The target is a bacterial transferase hexapeptide (six repeat-containing) protein.

Target sequence: MSLPNIGDFIDSPNSLLLSLIGKLTPWQALSELESLIDKLLLGLDSQEYLINNKQAIHKSATIEPNAQLKGSMIIGSNCFIANGSLVRGGVILEANCTIGHCSELKTAFLFTGSKLAHLNFVGDSVIGSDVNIEGGAVIANYRNEWLDKEIQIFHKNQHIATGVLKFGALVGNHSRIGANAVIAPGAILSPNTIIRRGEAVDQYQNT

Starting nanobody (VHH), numbered sequentially along the chain: DVQLQASGGGSVQAGGSLRLSCVASQNIANVPYLGWYRQVPGSQRERVALIVDYMTGYAGSVEGRFTISRDNAKNSIYLQMNNLKPEDSAVYYCRAFFSENYWGQGTQVTVSS

The predicted pose of the binder on its target:
Amino acid sequence: MSLPNIGDFIDSPNSLLLSLIGKLTPWQALSELESLIDKLLLGLDSQEYLINNKQAIHKSATIEPNAQLKGSMIIGSNCFIANGSLVRGGVILEANCTIGHCSELKTAFLFTGSKLAHLNFVGDSVIGSDVNIEGGAVIANYRNEWLDKEIQIFHKNQHIATGVLKFGALVGNHSRIGANAVIAPGAILSPNTIIRRGEAVDQYQNT
Amino acid sequence: DVQLQASGGGSVQAGGSLRLSCVASQNIANVPYLGWYRQVPGSQRERVALIVDYMTGYAGSVEGRFTISRDNAKNSIYLQMNNLKPEDSAVYYCRAFFSENYWGQGTQVTVSS
Repeated sequence: MSLPNIGDFIDSPNSLLLSLIGKLTPWQALSELESLIDKLLLGLDSQEYLINNKQAIHKSATIEPNAQLKGSMIIGSNCFIANGSLVRGGVILEANCTIGHCSELKTAFLFTGSKLAHLNFVGDSVIGSDVNIEGGAVIANYRNEWLDKEIQIFHKNQHIATGVLKFGALVGNHSRIGANAVIAPGAILSPNTIIRRGEAVDQYQNT
Repeated sequence: DVQLQASGGGSVQAGGSLRLSCVASQNIANVPYLGWYRQVPGSQRERVALIVDYMTGYAGSVEGRFTISRDNAKNSIYLQMNNLKPEDSAVYYCRAFFSENYWGQGTQVTVSS
């Protein structure tokens, strides 16, 4: 059985984070995310990061008033966290990420340069480098409509059970998720994937 | 109080190999953060390789060439450096978190072209 490893979809040659988690499946890395944050905090440079209550925020990052930051996180250099956003459940942002106005990011890795534009929900997901998620787009993490809530994916012509009850997506580098698109739980998106505005994507159901 | 003793540095020609060792004065079996860093004069100290639990991570400039490992029985952390390049020349420091961060004294690596 060939599993989707994070490193097959995300290419960031200078990323320490990728070297740590690249051989894991996205749901394995996500299940360990809060513990990983706790340990990475031990090695951060306090001259570069403001560290308080298990939150490390690079001094060059901008956090607008009324952004809500809950739980453990590492926010990299030159990140922008806009007014009205909610970041929770364990989050690592590499450099130059944007969490736009009124967007919610829950339990996620965002690699360098990726953006949630406005009014998004992204949960239990691994987002590659230079991904742009346009306003209103949602990456759902829970199979509300299923009797058995275990998340399953479709990968290399196989249905694979993840063993977890929440998982959104692995989004490959440079992907573009159009405004008001809805990505069903368990998505594995190749690099340079384009999802149209308003599109509903469910890889498991489309098989 | 914890002491880390780094060794194994030296001079080598480009393409060569070296193995750095770091011996801790206390048990490392449950240490959550172990790493190797390097520094050239006038630059900031750079993280080169890291062990966090069962995961290992590397700076992009050394990935594929360097391997970090640990030997809990010997309270030691290693850095195997293969295919060395002149830009790898630096003082290498081991780091371990024992309730707080401890650093080794450094060992010089010099790679000639």

Every structure and binding outcome here is a computational prediction, with no experimental measurement behind it.

The first step combines Y33I in CDR1 with L50Y in CDR2, and predicted affinity falls sharply. In the starting design, Tyr33 packs against target Leu42 and Gly43, and Leu50 against target Leu16. The variant has no reliable bound structure. Losing a flat ring at one site or crowding the other could be responsible, and the starting design remains the parent sequence.

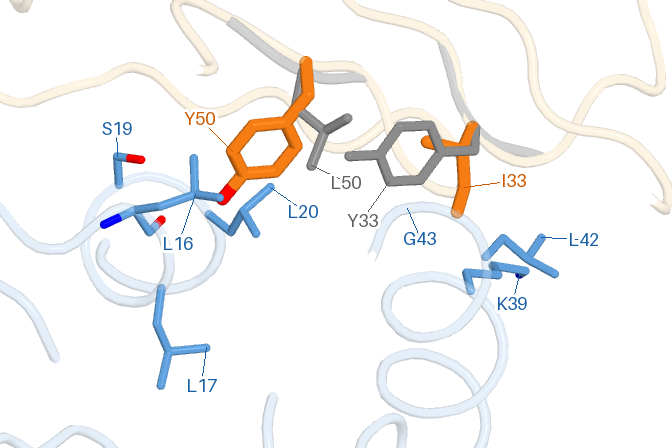
Y33I and L50Y are overlaid on the parent's pose near target Leu16, Leu42 and Gly43, with old side chains gray, new ones orange and target residues blue. Each close-up shows one of several predicted models, with close polar atoms joined by dashes; some don't hold up in repeat predictions, and the text doesn't count them.

The next step, M55L in CDR2, is expected to enhance affinity. Met55 only grazes target Leu20, Ile21, Leu24, Glu32 and Leu36. Leu55 packs against Leu24 in a target loop, and the neighboring binder residue Tyr54 gains a hydrogen bond to target Gln28. The branched, less flexible leucine probably settles more readily on this largely nonpolar surface. This variant becomes the parent sequence.

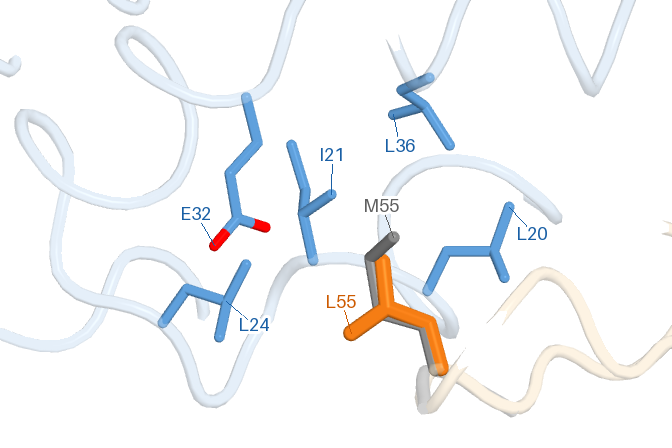
M55L is shown with target Leu20, Ile21, Leu24, Glu32 and Leu36.

With D53P and T56D, both in CDR2, the predicted effect is strongly negative. The parent's Asp53 packs against target Lys39 and forms a salt bridge with it, while Thr56 lies at the margin of target Ser19 and Leu20. The variant cannot be placed with confidence. Proline may distort the loop, or the new aspartate may be poorly suited to the vicinity of Leu20. Neither substitution is kept.

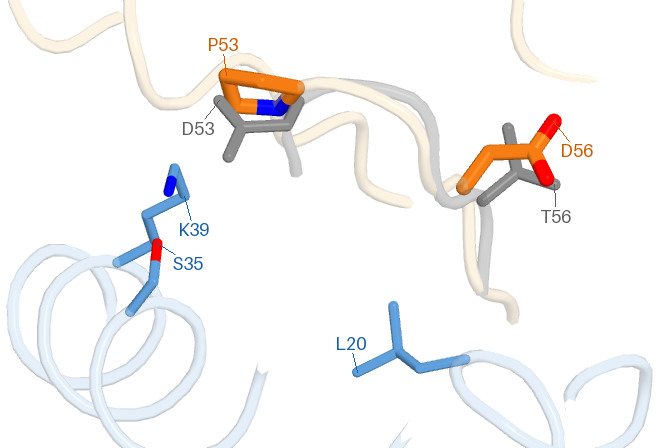
D53P and T56D are shown with target Leu20, Ser35 and Lys39.

The CDR2 pair Y54F and Y58W underperforms the parent sequence in silico. Tyr54 packs on target Glu32 and hydrogen-bonds to it and to Gln28, whereas Phe54, lacking the hydroxyl, makes only faint contact with Glu32. Binder Leu55 also loses its packing on Leu24. Trp58 keeps the backbone hydrogen bond to target Ser19 and adds packing there. The losses around position 54 are the likelier cause, although the substitutions are not separated, and both are dropped.

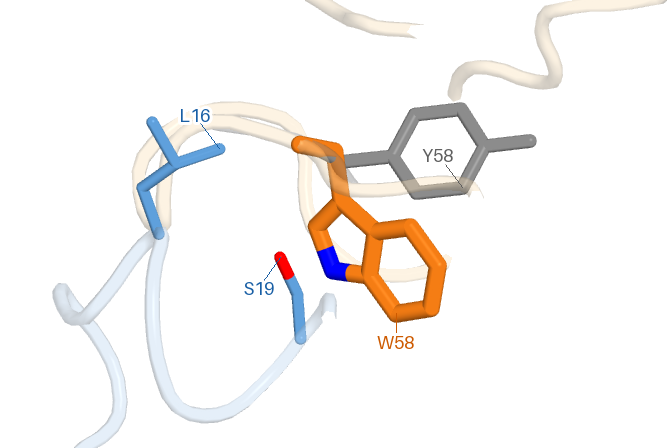
Y58W is shown with target Leu16 and Ser19.

Y33R, together with F97I in CDR3, is expected to reduce affinity greatly. Both original rings rest on target Leu42, with Tyr33 also covering Gly43, and the variant yields no dependable pose. This part of the helix may need broad aromatic surfaces, which neither a charged arginine nor a smaller isoleucine supplies. The parent sequence is unchanged.

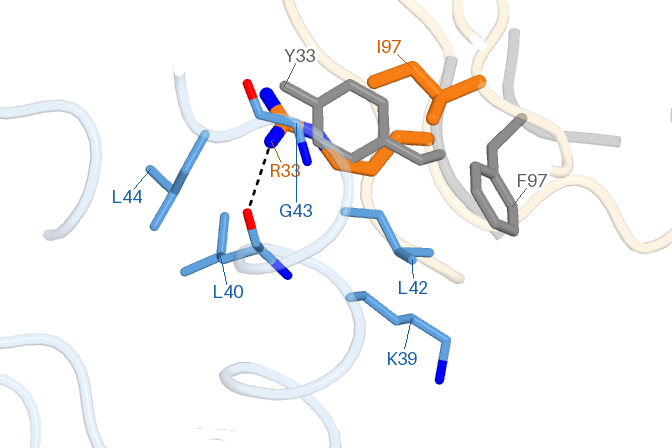
Y33R and F97I are shown with target Lys39, Leu42 and Gly43.

Predicted affinity drops steeply with Y54K and L55G, which are discarded. They remove the tyrosine that engages target Gln28 and Glu32 and the leucine that packs on Leu24, and the position of the binder becomes uncertain. Lysine could in principle pair with Glu32, but any such attraction seems insufficient to replace the two side chains.

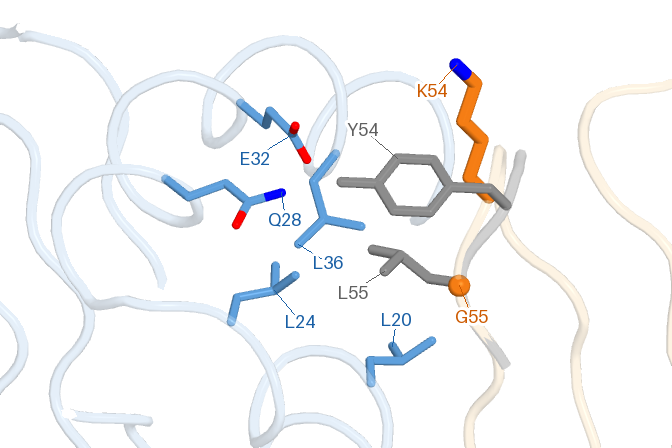
Y54K and L55G are overlaid on the parent's pose near target Leu24, Gln28 and Glu32.

The step combining V52I in CDR2 with N101M in CDR3 has a positive predicted effect. Ile52 packs against target Lys39, as valine does. Met101 exchanges the asparagine's hydrogen bond to the backbone of target Leu42 for packing on that residue, and binder Arg95 also loses a hydrogen bond to the same backbone. Added nonpolar contact plausibly outweighs these polar losses, although neither substitution can be credited alone. Both enter the parent sequence.

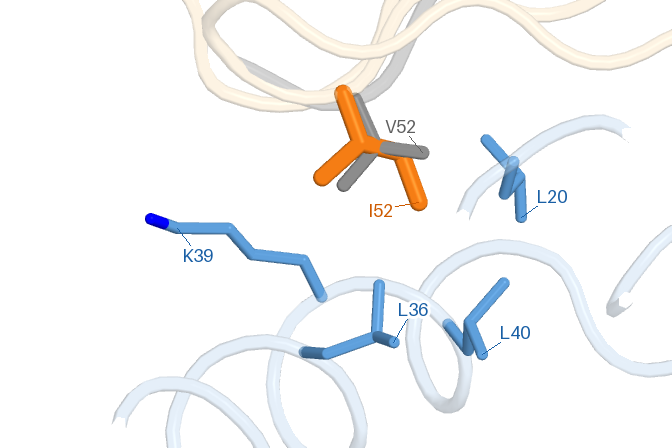
V52I is shown with target Leu20, Leu36, Lys39 and Leu40.

When I52W and G57W are introduced into CDR2, predicted affinity falls by a wide margin. In the parent, Ile52 lies against target Lys39, and Gly57 just brushes Leu16, Ser19 and Leu20. No credible complex is obtained with the tryptophans, perhaps because one or both are too large to fit against the target helices. The pair is not retained.

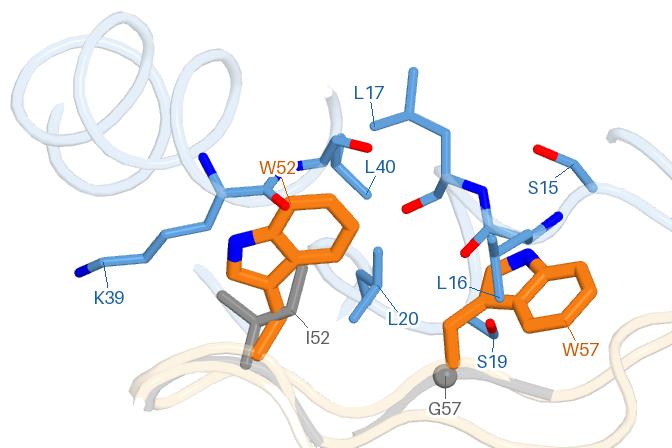
I52W and G57W are overlaid on the parent's pose near target Leu16, Ser19, Leu20 and Lys39.

L50R alone is expected to reduce affinity severely. In this parent, Leu50 makes only light contact with target Leu16 and Leu40, yet its replacement leaves no well-defined pose. Arginine probably brings excess length and an unpaired charge between nonpolar side chains. A preference for compact, nonpolar residues would also fit the earlier Tyr50 variant, and leucine stays.

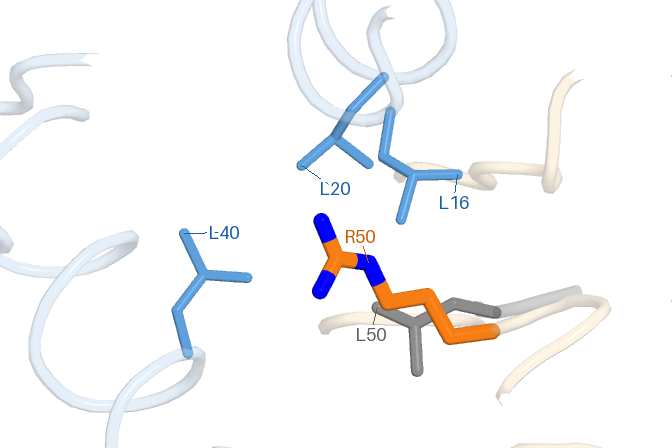
L50R is shown with target Leu16, Leu20 and Leu40.

The CDR2 substitutions G57E and Y58N underperform markedly in silico and are set aside. The parent's Gly57 sits beside target Leu16, Ser19 and Leu20, and Tyr58 forms a backbone hydrogen bond with Ser19. The variant has no trustworthy pose. Asparagine could in principle keep a backbone bond, so the glutamate is a plausible cause, but loss of the tyrosine ring may also matter.

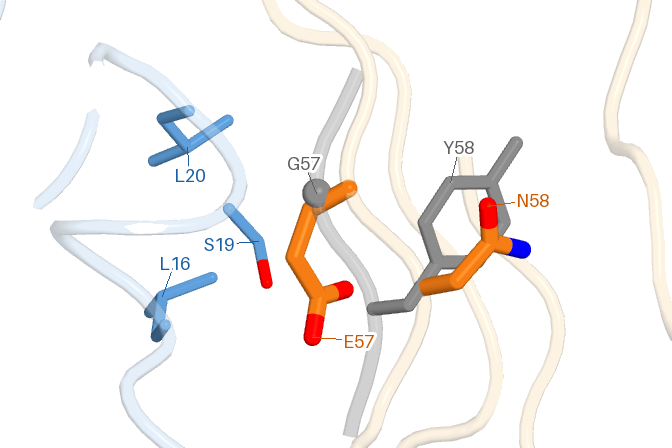
G57E and Y58N are shown with target Leu16, Ser19 and Leu20.

For G57R by itself, the predicted effect is again strongly negative. The glycine's slight contact with target Leu16, Ser19 and Leu20 gives way to an unresolved binding mode. With tryptophan and glutamate also appearing in poorly performing variants, this suggests that position 57 has little room for a side chain or needs a backbone conformation that favors glycine. Gly57 is retained.

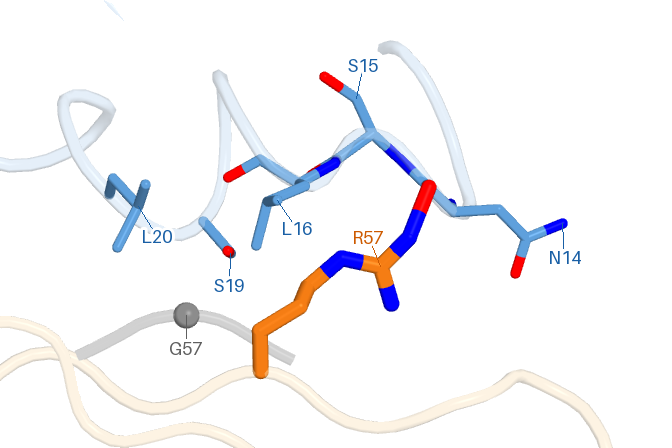
G57R is shown with target Leu16, Ser19 and Leu20.

Predicted affinity falls with Y54W. Tyr54 both packs on target Glu32 and hydrogen-bonds to it, while Trp54 holds no consistent contact with the target. Together with the Phe54 variant, this implies that an aromatic ring is not enough and that the tyrosine hydroxyl is well placed for the carboxylate. The parent sequence keeps tyrosine.

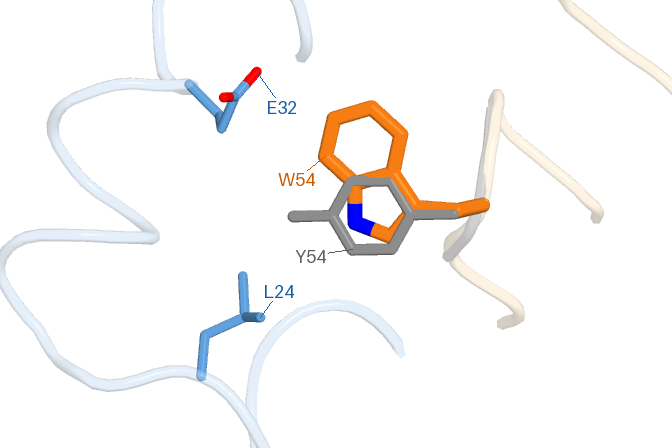
Y54W is shown with target Leu24 and Glu32.

Y33W with F97K is expected to reduce affinity substantially, and neither is carried forward. Trp33 still packs on target Leu42 and Gly43, and Lys97 still packs on Leu42, so the contacts do not explain the result. A charge beside the leucine, or a poorer fit of the larger ring, may be responsible.

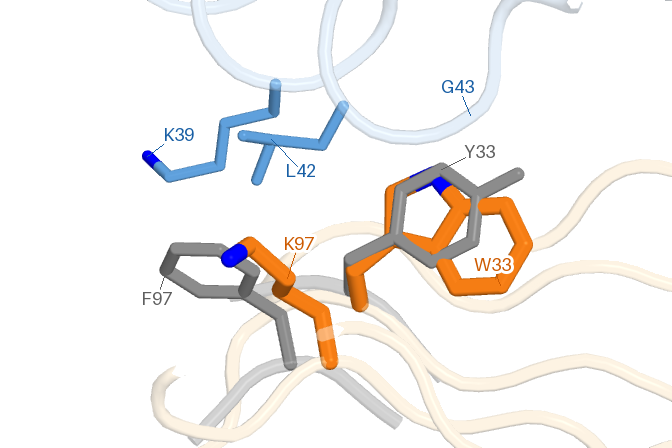
Y33W and F97K are shown with target Lys39, Leu42 and Gly43.

The step pairing I52V with M101F performs far below the parent sequence in silico. Val52 preserves the packing on target Lys39, and Phe101 reaches Gly43 as well as Leu42, so no lost contact accounts for the decline. Because valine is tolerated in earlier parents, the rigid phenylalanine may be the greater problem, although this step does not isolate it. Both are dropped.

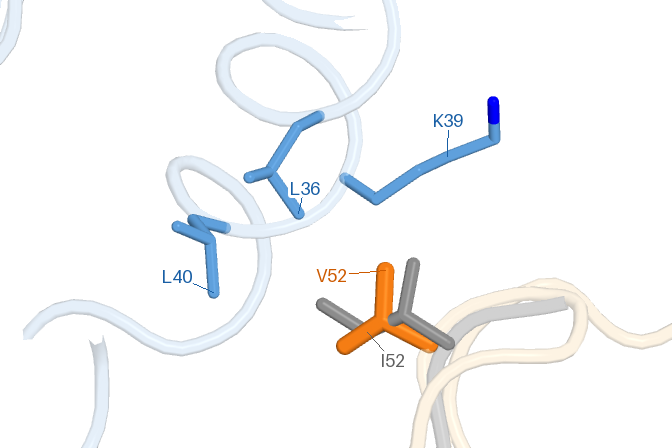
I52V is shown with target Leu36, Lys39 and Leu40.

With L55H, predicted affinity falls sharply. His55 keeps the packing on target Leu24 and adds a hydrogen bond to Glu32, but binder Tyr54 no longer packs on that glutamate. The polar ring may disturb Tyr54 and match the nonpolar surroundings less well than leucine, at a cost that the new bond does not recover. Leu55 remains.

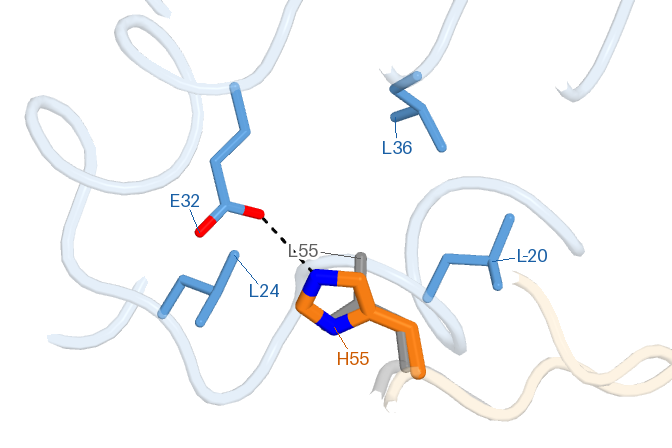
L55H is shown with target Leu20, Leu24, Glu32 and Leu36.

The CDR2 combination I52L and D53G outperforms the parent sequence in silico. Ile52 packs only on target Lys39, whereas Leu52 also reaches Leu20 and Leu40. Gly53 gives up the salt bridge and is left with marginal contact to Lys39, while Pro32 in the binder's CDR1 gains packing on target Leu42. Leucine's shape, perhaps aided by a more flexible neighbor, may let the loop seat more closely, but their contributions are not separated. The salt bridge is dispensable in this context, and the variant becomes the parent sequence.

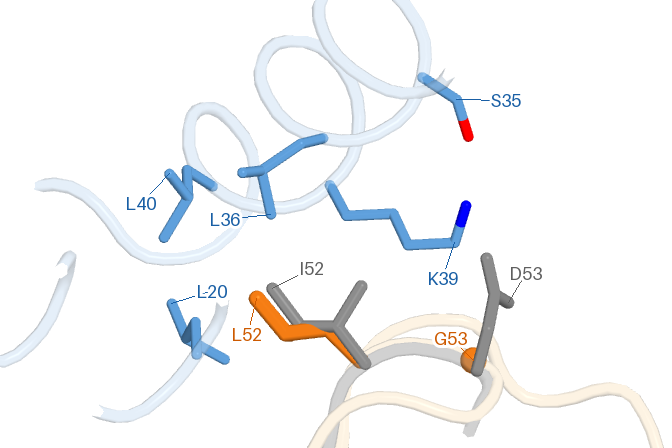
I52L and D53G are shown with target Leu20, Lys39 and Leu40.

G57D has a large negative predicted effect and is not adopted. Gly57 again lies lightly against target Leu16, Ser19 and Leu20, and the aspartate variant cannot be docked reliably. Short acidic and long basic side chains thus fare alike, which points more to limited space or backbone geometry than to the sign of the charge.

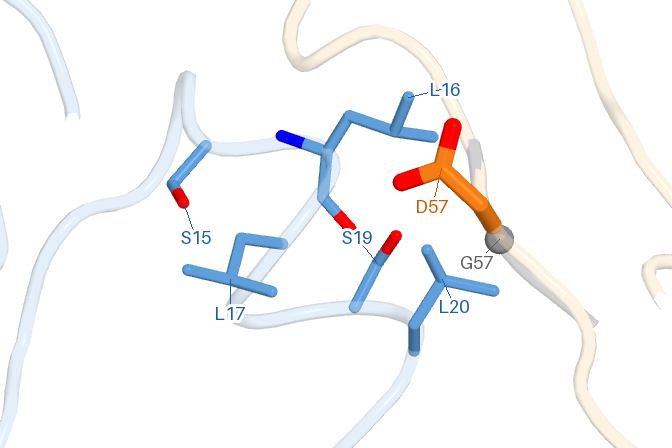
G57D is overlaid on the parent's pose near target Leu16, Ser19 and Leu20.

The best design overall carries V52L, D53G, M55L and N101M. It far outperforms the starting nanobody in silico, and its interface is modelled with confidence.

Final sequence: DVQLQASGGGSVQAGGSLRLSCVASQNIANVPYLGWYRQVPGSQRERVALILGYLTGYAGSVEGRFTISRDNAKNSIYLQMNNLKPEDSAVYYCRAFFSEMYWGQGTQVTVSS

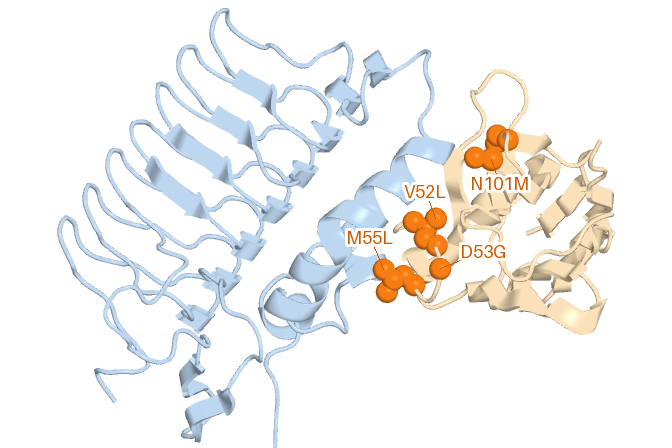
The final complex is shown with the target in pale blue, the binder in pale orange and the side chains that differ from the start as orange spheres.

The predictions favor a binder that covers this target's leucine-rich, mostly helical surface with moderately sized nonpolar side chains. In CDR2, leucine suits position 50 against target Leu16, position 52 against Leu20, Lys39 and Leu40, and position 55 against Leu24. Framework Arg47 also packs on Leu16. Target Leu42 is covered by binder Pro32, the rings of Tyr33 and Phe97, and the flexible Met101. The favored polar contacts are hydrogen bonds from Tyr54 to target Glu32, from Arg95 to the backbone of target Gly43, and between Tyr58 and target Ser19 through the backbone. Position 53 can be glycine when position 52 is leucine.

The predictions disfavor replacing Gly57 or Tyr54, and placing arginine at position 50 or histidine at position 55. With less certainty, because the evidence comes from paired substitutions, they also disfavor large rings at positions 50, 52 and 101, proline at 53, aspartate at 56, and changes to Tyr33 and Phe97. Across these steps, close nonpolar fit appears to matter more for predicted affinity than additional hydrogen bonds or charges.